Biochemist: The target is an anti-sigma factor antagonist from Pseudonocardia, with this sequence: MTIERDDRDGCLVLVVYGEVDLSTGGRLMEAGSAALHESAHQPVILDLTGVDFLSSSGLGLLVALNDDGRELGAPLRVVVDPTRPVIRPIRTMGLDEVLSLFRTVDEAVAA

The starting design is an 80-residue minibinder: SDPGDTPKDIFFKAFFYRKGGRFLRIFRGQMEAVIEKIRKGEATQEDREKLKFLTNMALALTMHHLLRDVIIQAKRVLAN

In silico complex, binder last:
């Protein structure tokens, strides 16, 4: 798993590649938490379009980061390609009603 | 921490216990809603497949013991 940081129109973007699971979750949690604290109340975009696998623990991580963003006043915007298999666990858990989901980074930036 | 845990496991478990309560409540709520449909005889086959998927996801959590009661109920209603 790799995480790249980018800036898009004042939004901090975390681009995630690979698998999000128990073994990788700590690194993503640290990067996500740091981004939320650094954003100065601007949205943080979590780009998961490069993620090939999202475990049950990974879903818990997304909810926890989303809750942290709400507490800090720094909204979390999550980008997932709805044609990719990783959307299924998100929808099955009803997390499409909990997370702010977008199909592309451009959509997440424009929100 | 449990014996055999890596430093990553210890970090993630500590974080998840601190911040994971809402996720576990969402997980439990989703499973309970489908269990109730099955008990009422209102569940579709799609609902039963959803509960199977949710049960497998719950069992994959390191801390699945926090959902033990609903996992047992799910297995019971799916066995029929």
């Amino acid at each position: 798993m790799t995480i790249e940081r980018d800036d898009r129109d004042g939004c901090l973007v975390l681009v995630v590649y690979g698998e999000v699971d128990l073994s990788t979750g700590g690194r993503l949690m640290e990067a996500g938490s740091a981004a939320l604290h650094e954003s100065a109340h601007q949205p943080v975009i979590l780009d998961l379009t490069g993620v090939d696998f999202l475990s049950s623990s990974g879903l818990g991580l997304l909810v926890a980061l989303n809750d942290d963003g709400r507490e800090l006043g720094a909204p979390l915007r999550v980008v997932v390609d709805p044609t990719r298999p990783v959307i299924r666990p998100i929808r099955t858990m009803g997390l499409d009603e909990v997370l702010s989901l977008f199909r592309t980074v451009d959509e997440a930036v424009a929100a | 921490s449990d014996p055999g845990d890596t430093p990553k496991d210890i970090f993630f478990k500590a974080f998840f216990y601190r911040k994971g309560g809402r996720f576990l409540r969402i997980f439990r709520g989703q499973m309970e809603a489908v269990i109730e449909k099955i008990r009422k005889g209102e569940a579709t086959q799609e609902d039963r497949e959803k509960l199977k998927f949710l049960t497998n996801m719950a069992l994959a959590l390191t801390m699945h013991h926090l959902l033990r009661d609903v996992i047992i109920q799910a297995k019971r209603v799916l066995a029929n």

Where does it sit?

Structural biologist: On a mostly helical surface, where the target's hydrophobic Leu22, Met29, Val63, Met93 and Leu95 lie alongside charged residues such as Asp67, Asp68 and Arg88. The binder meets it with two helices. All structures and outcomes here are computed, and none has been confirmed by experiment.

Biochemist: Is predicted binding gained or reduced with the binder swap Asp9Ile?

Structural biologist: Neither; it's about the same. Both side chains, on the first helix, only graze target Leu22, so the added hydrophobicity seems to go unused. The start remains the working design.

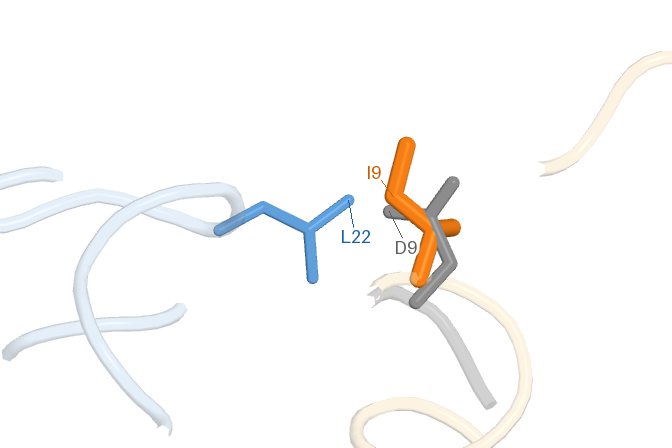
Asp9Ile beside target Leu22, with the old side chain gray, the new one orange and the target blue. These views use one predicted model apiece and draw its polar contacts as dashes; the discussion ignores those that don't recur across predictions.

Biochemist: In the model, does Ile26Met tighten or loosen the complex?

Structural biologist: It loosens it greatly, so Ile26 stays. This first-helix isoleucine rests against target Leu95, whereas the methionine variant cannot be placed reliably. A compact, branched side chain may fit better than a long, flexible one.

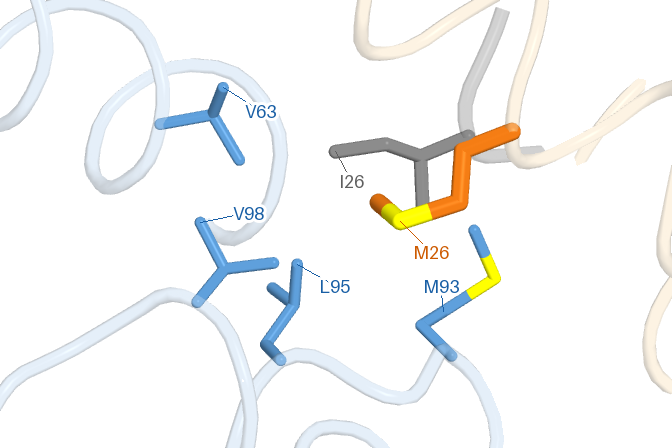
Ile26Met with target Val63, Met93, Leu95 and Val98.

Biochemist: What does Phe15His do to predicted binding?

Structural biologist: Nothing notable, and it isn't kept. On the first helix, phenylalanine touches target Met29 and Ala64. Histidine keeps Met29 and hydrogen-bonds to target Asp68, while binder Lys8 gains a salt bridge to target Glu30. The polar gains may offset a smaller hydrophobic surface.

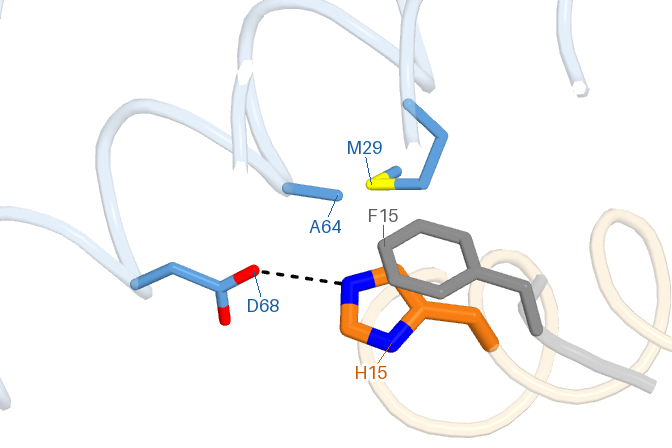
Phe15His with target Met29, Ala64 and Asp68.

Biochemist: Does Phe23Lys leave predicted binding unchanged?

Structural biologist: No, it falls sharply, and the swap is dropped. The ring reaches from the first helix to target Leu59, Gly60, Val63 and Met93. With lysine, no dependable arrangement emerges, probably because burying a charge in that nonpolar patch is costly.

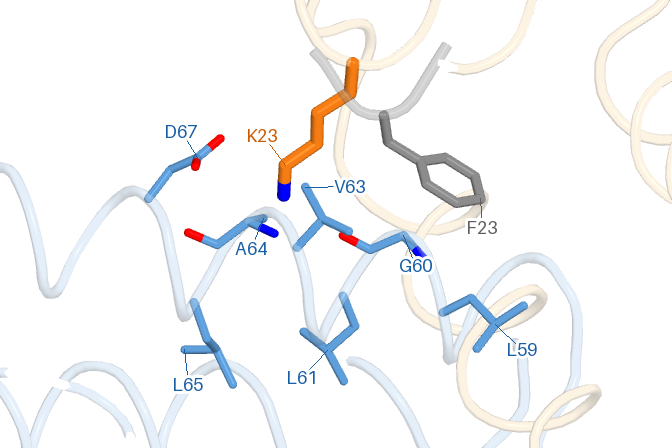
Phe23Lys laid onto the earlier design's pose, near target Leu59, Gly60 and Val63.

Biochemist: Is modelled binding gained or reduced with Ala60Thr?

Structural biologist: Neither, so alanine stays. It just brushes target Ser56 from the second helix, and threonine adds a hydrogen bond there. Such a bond may merely replace one to water.

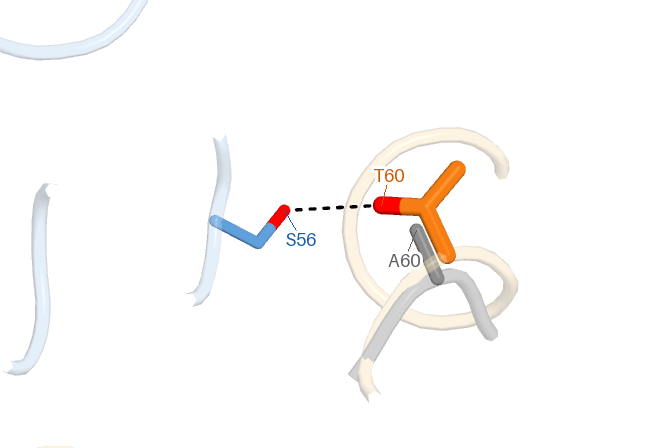
Ala60Thr beside target Ser56.

Biochemist: Does Phe53Glu tighten or loosen the modelled complex?

Structural biologist: It tightens it. The second-helix phenylalanine lies against target Arg88, Pro89 and Thr92. Glutamate gives up Pro89 but forms a salt bridge with Arg88 and a hydrogen bond with Thr92, apparently matching this polar spot better. Some packing shifts elsewhere, including the loss of binder Phe16's contact with target Gly60. Glu53 enters the working design.

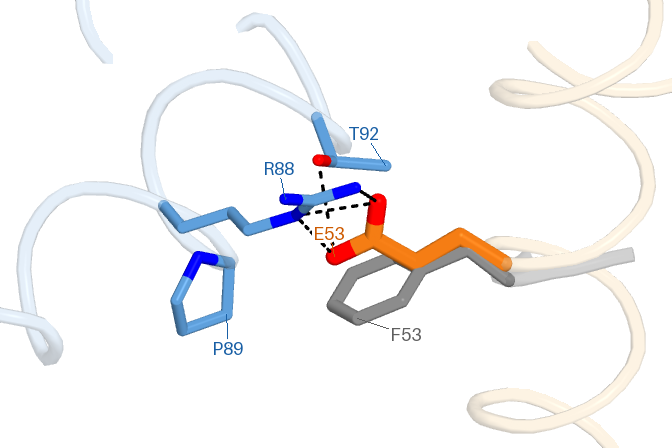
Phe53Glu with target Arg88, Pro89 and Thr92.

Biochemist: What is Ile26Phe expected to do to binding?

Structural biologist: Weaken it, so isoleucine remains. The ring reaches target Met93 and Val98 as well as Leu95, but binder Phe11, Phe12 and Phe15 all lose some packing. Extra bulk here may shift the rest of the first helix.

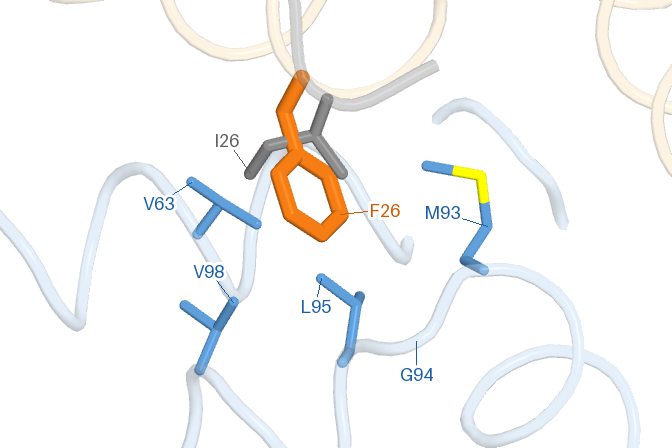
Ile26Phe with target Met93, Leu95 and Val98.

Biochemist: Does Lys50Met leave computed binding unchanged?

Structural biologist: No, it drops steeply, and lysine is retained. It leans on target Thr92 from the second helix, while the methionine variant has no trustworthy placement. That modest contact doesn't explain so large a loss.

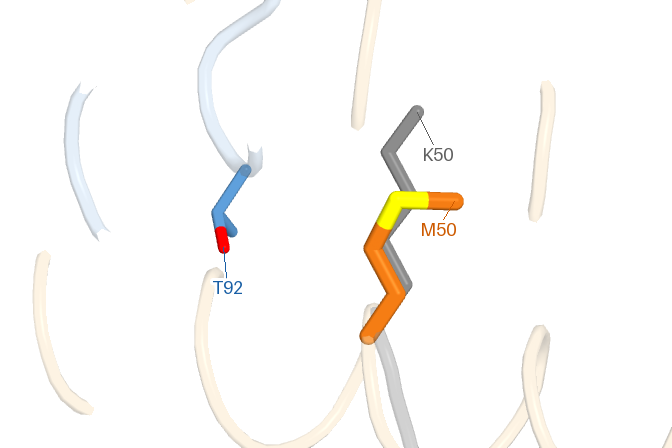
Lys50Met beside target Thr92.

Biochemist: Is predicted binding gained or reduced with Phe23Trp?

Structural biologist: Greatly reduced, so Phe23 stays. Its fit against target Leu59, Gly60, Val63 and Met93 gives way to an uncertain complex. Tryptophan is aromatic too, but larger. Together with the lysine trial, this suggests the patch selects for size as well as nonpolar character.

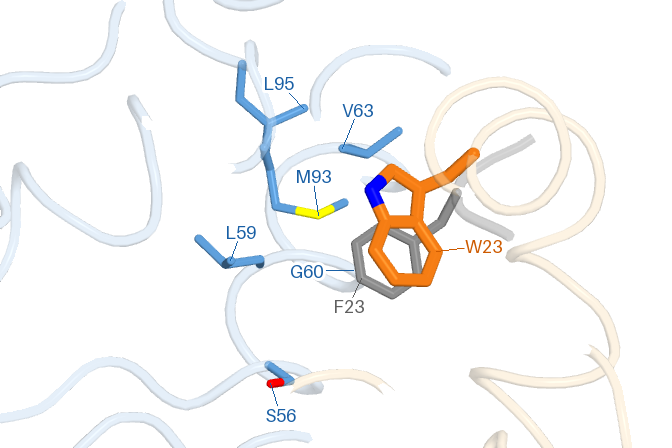
Phe23Trp laid onto the earlier design's pose, near target Leu59, Gly60, Val63 and Met93.

Biochemist: In the model, does Asp9Glu/Arg22His tighten or loosen the complex?

Structural biologist: It tightens it, and both first-helix swaps join the working design. Binder Arg22 forms a salt bridge with target Asp67 but sits near the target's positive Arg70. Histidine hydrogen-bonds to Asp67 and packs against it and target Val63. Being mostly neutral, it may ease the repulsion.

Binder Glu9 grazes target Leu22, where aspartate by now has no stable contact, and binder Ile26 reaches target Val98. Neither swap appears alone, so the credit can't be divided.

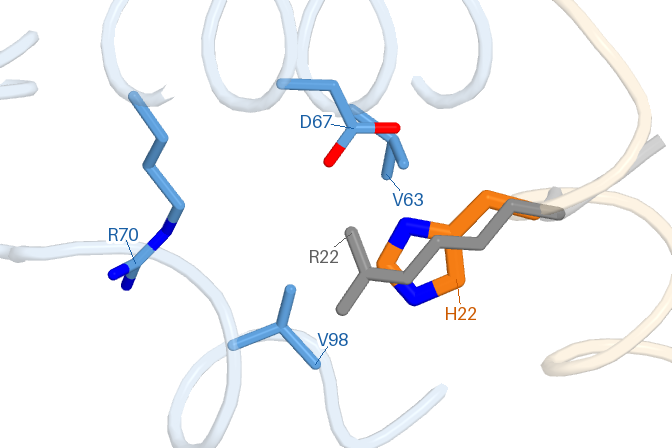
Arg22His with target Val63, Asp67, Arg70 and Val98.

Biochemist: What does Phe16Leu do to predicted binding?

Structural biologist: It strengthens it and is carried forward. In the working design, this first-helix phenylalanine has no consistent partner, whereas leucine meets target Ser57. Binder Phe12 gains target Gly26 and Met29, though other neighbours lose contacts. The smaller side chain may let the helix settle more comfortably.

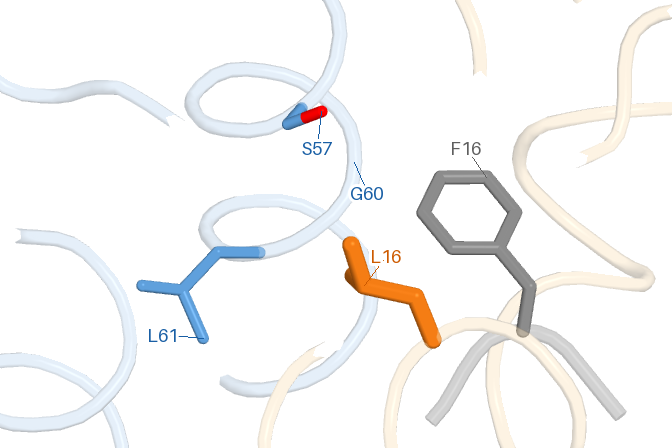
Phe16Leu with target Ser57, Gly60 and Leu61.

Biochemist: Does Lys50Glu leave modelled binding unchanged?

Structural biologist: No, it goes far down, and the swap is set aside. Lysine touches target Thr92, and with glutamate the binder's position becomes uncertain. Since neutral and negative replacements both fare badly, the positive charge may matter, although no salt bridge to the target accounts for it.

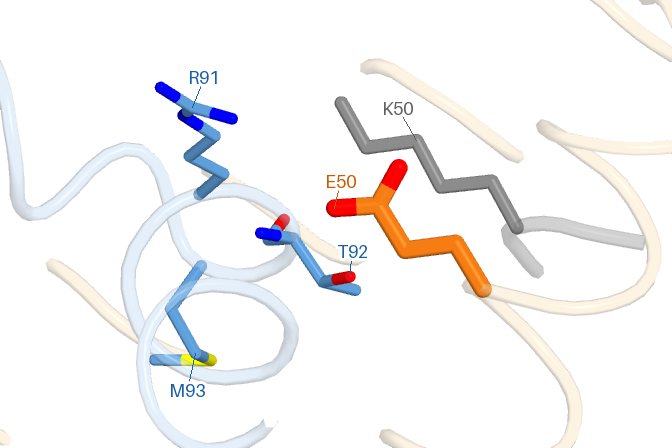
Lys50Glu laid onto the earlier design's pose, near target Arg91, Thr92 and Met93.

Biochemist: Is computed binding gained or reduced with Phe11Arg?

Structural biologist: Neither; it holds about level, and the working design stands. This first-helix phenylalanine now only skims target Met29. Arginine forms a salt bridge with target Glu30, but the cost of drawing charges out of water may cancel the benefit.

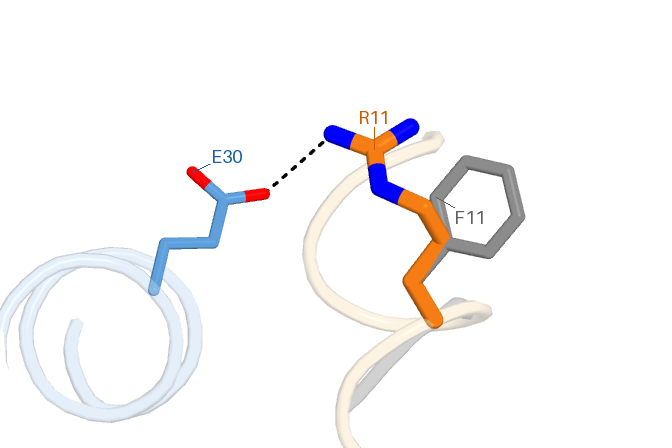
Phe11Arg beside target Glu30.

Biochemist: Does Phe27Leu tighten or loosen the predicted complex?

Structural biologist: It tightens it, and Leu27 joins the working design. Both side chains contact target Met93 from the first helix, but with leucine, binder Ile26 reaches Met93 too. Trimming the bulk plausibly lets the pair close around the methionine.

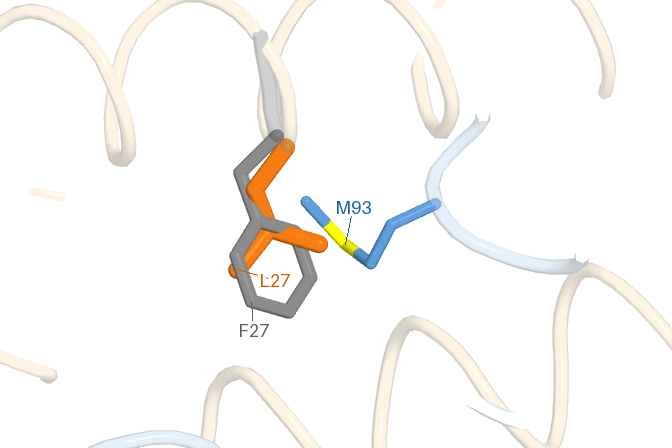
Phe27Leu beside target Met93.

Biochemist: What does Lys8His/Phe12Arg do to modelled binding?

Structural biologist: It weakens it severely, and neither first-helix swap is kept. Binder Lys8 lies against target Arg27 and pairs with target Glu30, while histidine finds no lasting contact. Binder Phe12 covers target Leu22, Gly25, Gly26, Met29, Ser57 and Leu61, of which arginine keeps only Leu22. Binder Leu16 also loses target Ser57. The lost packing, the lost salt bridge or both could be responsible.

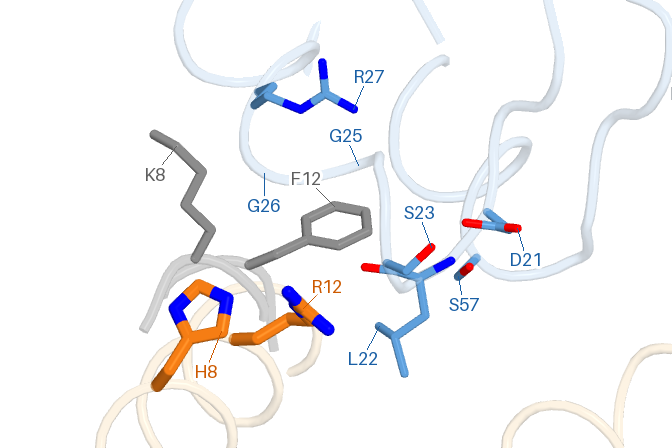
Lys8His/Phe12Arg with target Leu22, Gly25, Gly26, Arg27 and Ser57.

Biochemist: With binder Leu27 in place, does Phe11Arg leave predicted binding unchanged?

Structural biologist: Yes, essentially unchanged, so phenylalanine stays. A glancing contact with target Met29 again becomes a salt bridge to target Glu30, with no evident advantage.

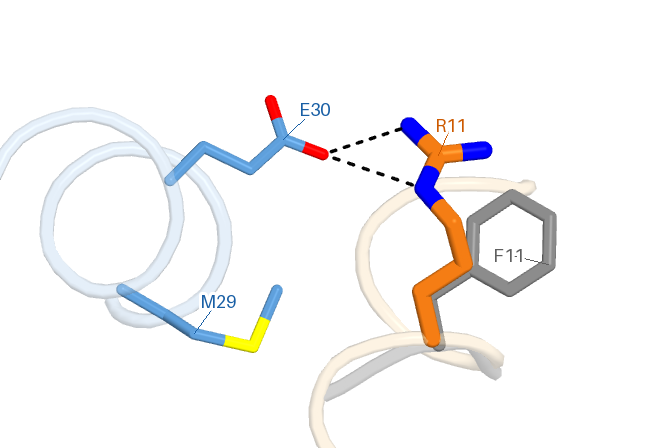
Phe11Arg with target Met29 and Glu30.

Biochemist: Which design comes out best overall?

Structural biologist: The one carrying Asp9Glu/Phe16Leu/Arg22His/Phe27Leu/Phe53Glu. Its predicted binding is far better than the start's, and its interface is modelled with confidence. Its sequence is: SDPGDTPKEIFFKAFLYRKGGHFLRILRGQMEAVIEKIRKGEATQEDREKLKELTNMALALTMHHLLRDVIIQAKRVLAN

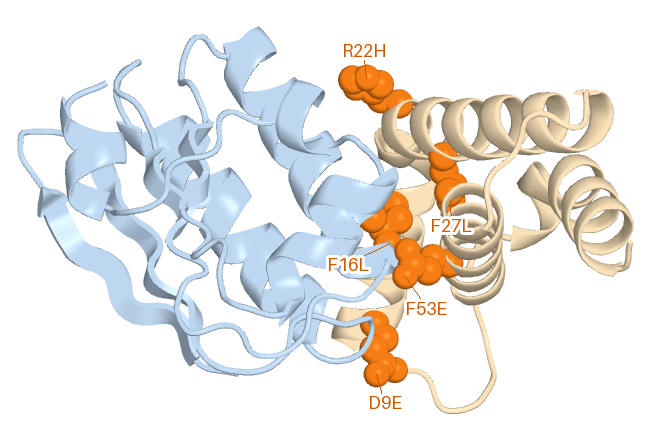
The whole final complex, with the target pale blue, the binder pale orange and the side chains that differ from the start as orange spheres.

Biochemist: So what does this target want from a binder?

Structural biologist: The predictions favor a hydrophobic first-helix face with carefully sized side chains. Binder Phe12 spreads over the target's Leu22 and Met29 region, and binder Phe23 covers target Gly60 and Val63. Compact aliphatic residues suit the other spots: binder Leu16 at target Ser57, and binder Ile26 and Leu27 around target Met93.

Around that face, they favor binder Glu53 against target Arg88 and Thr92, with lysine retained at binder position 50. Binder His22 by target Asp67 is favored too, at least alongside binder Glu9.

They argue against a charge or a larger ring at binder position 23, methionine or phenylalanine at 26, methionine or glutamate at 50, and the combined Lys8His/Phe12Arg swap. New polar bonds from binder positions 11, 15 and 60 leave predicted binding about where it is, so an added contact is not enough to make a better design.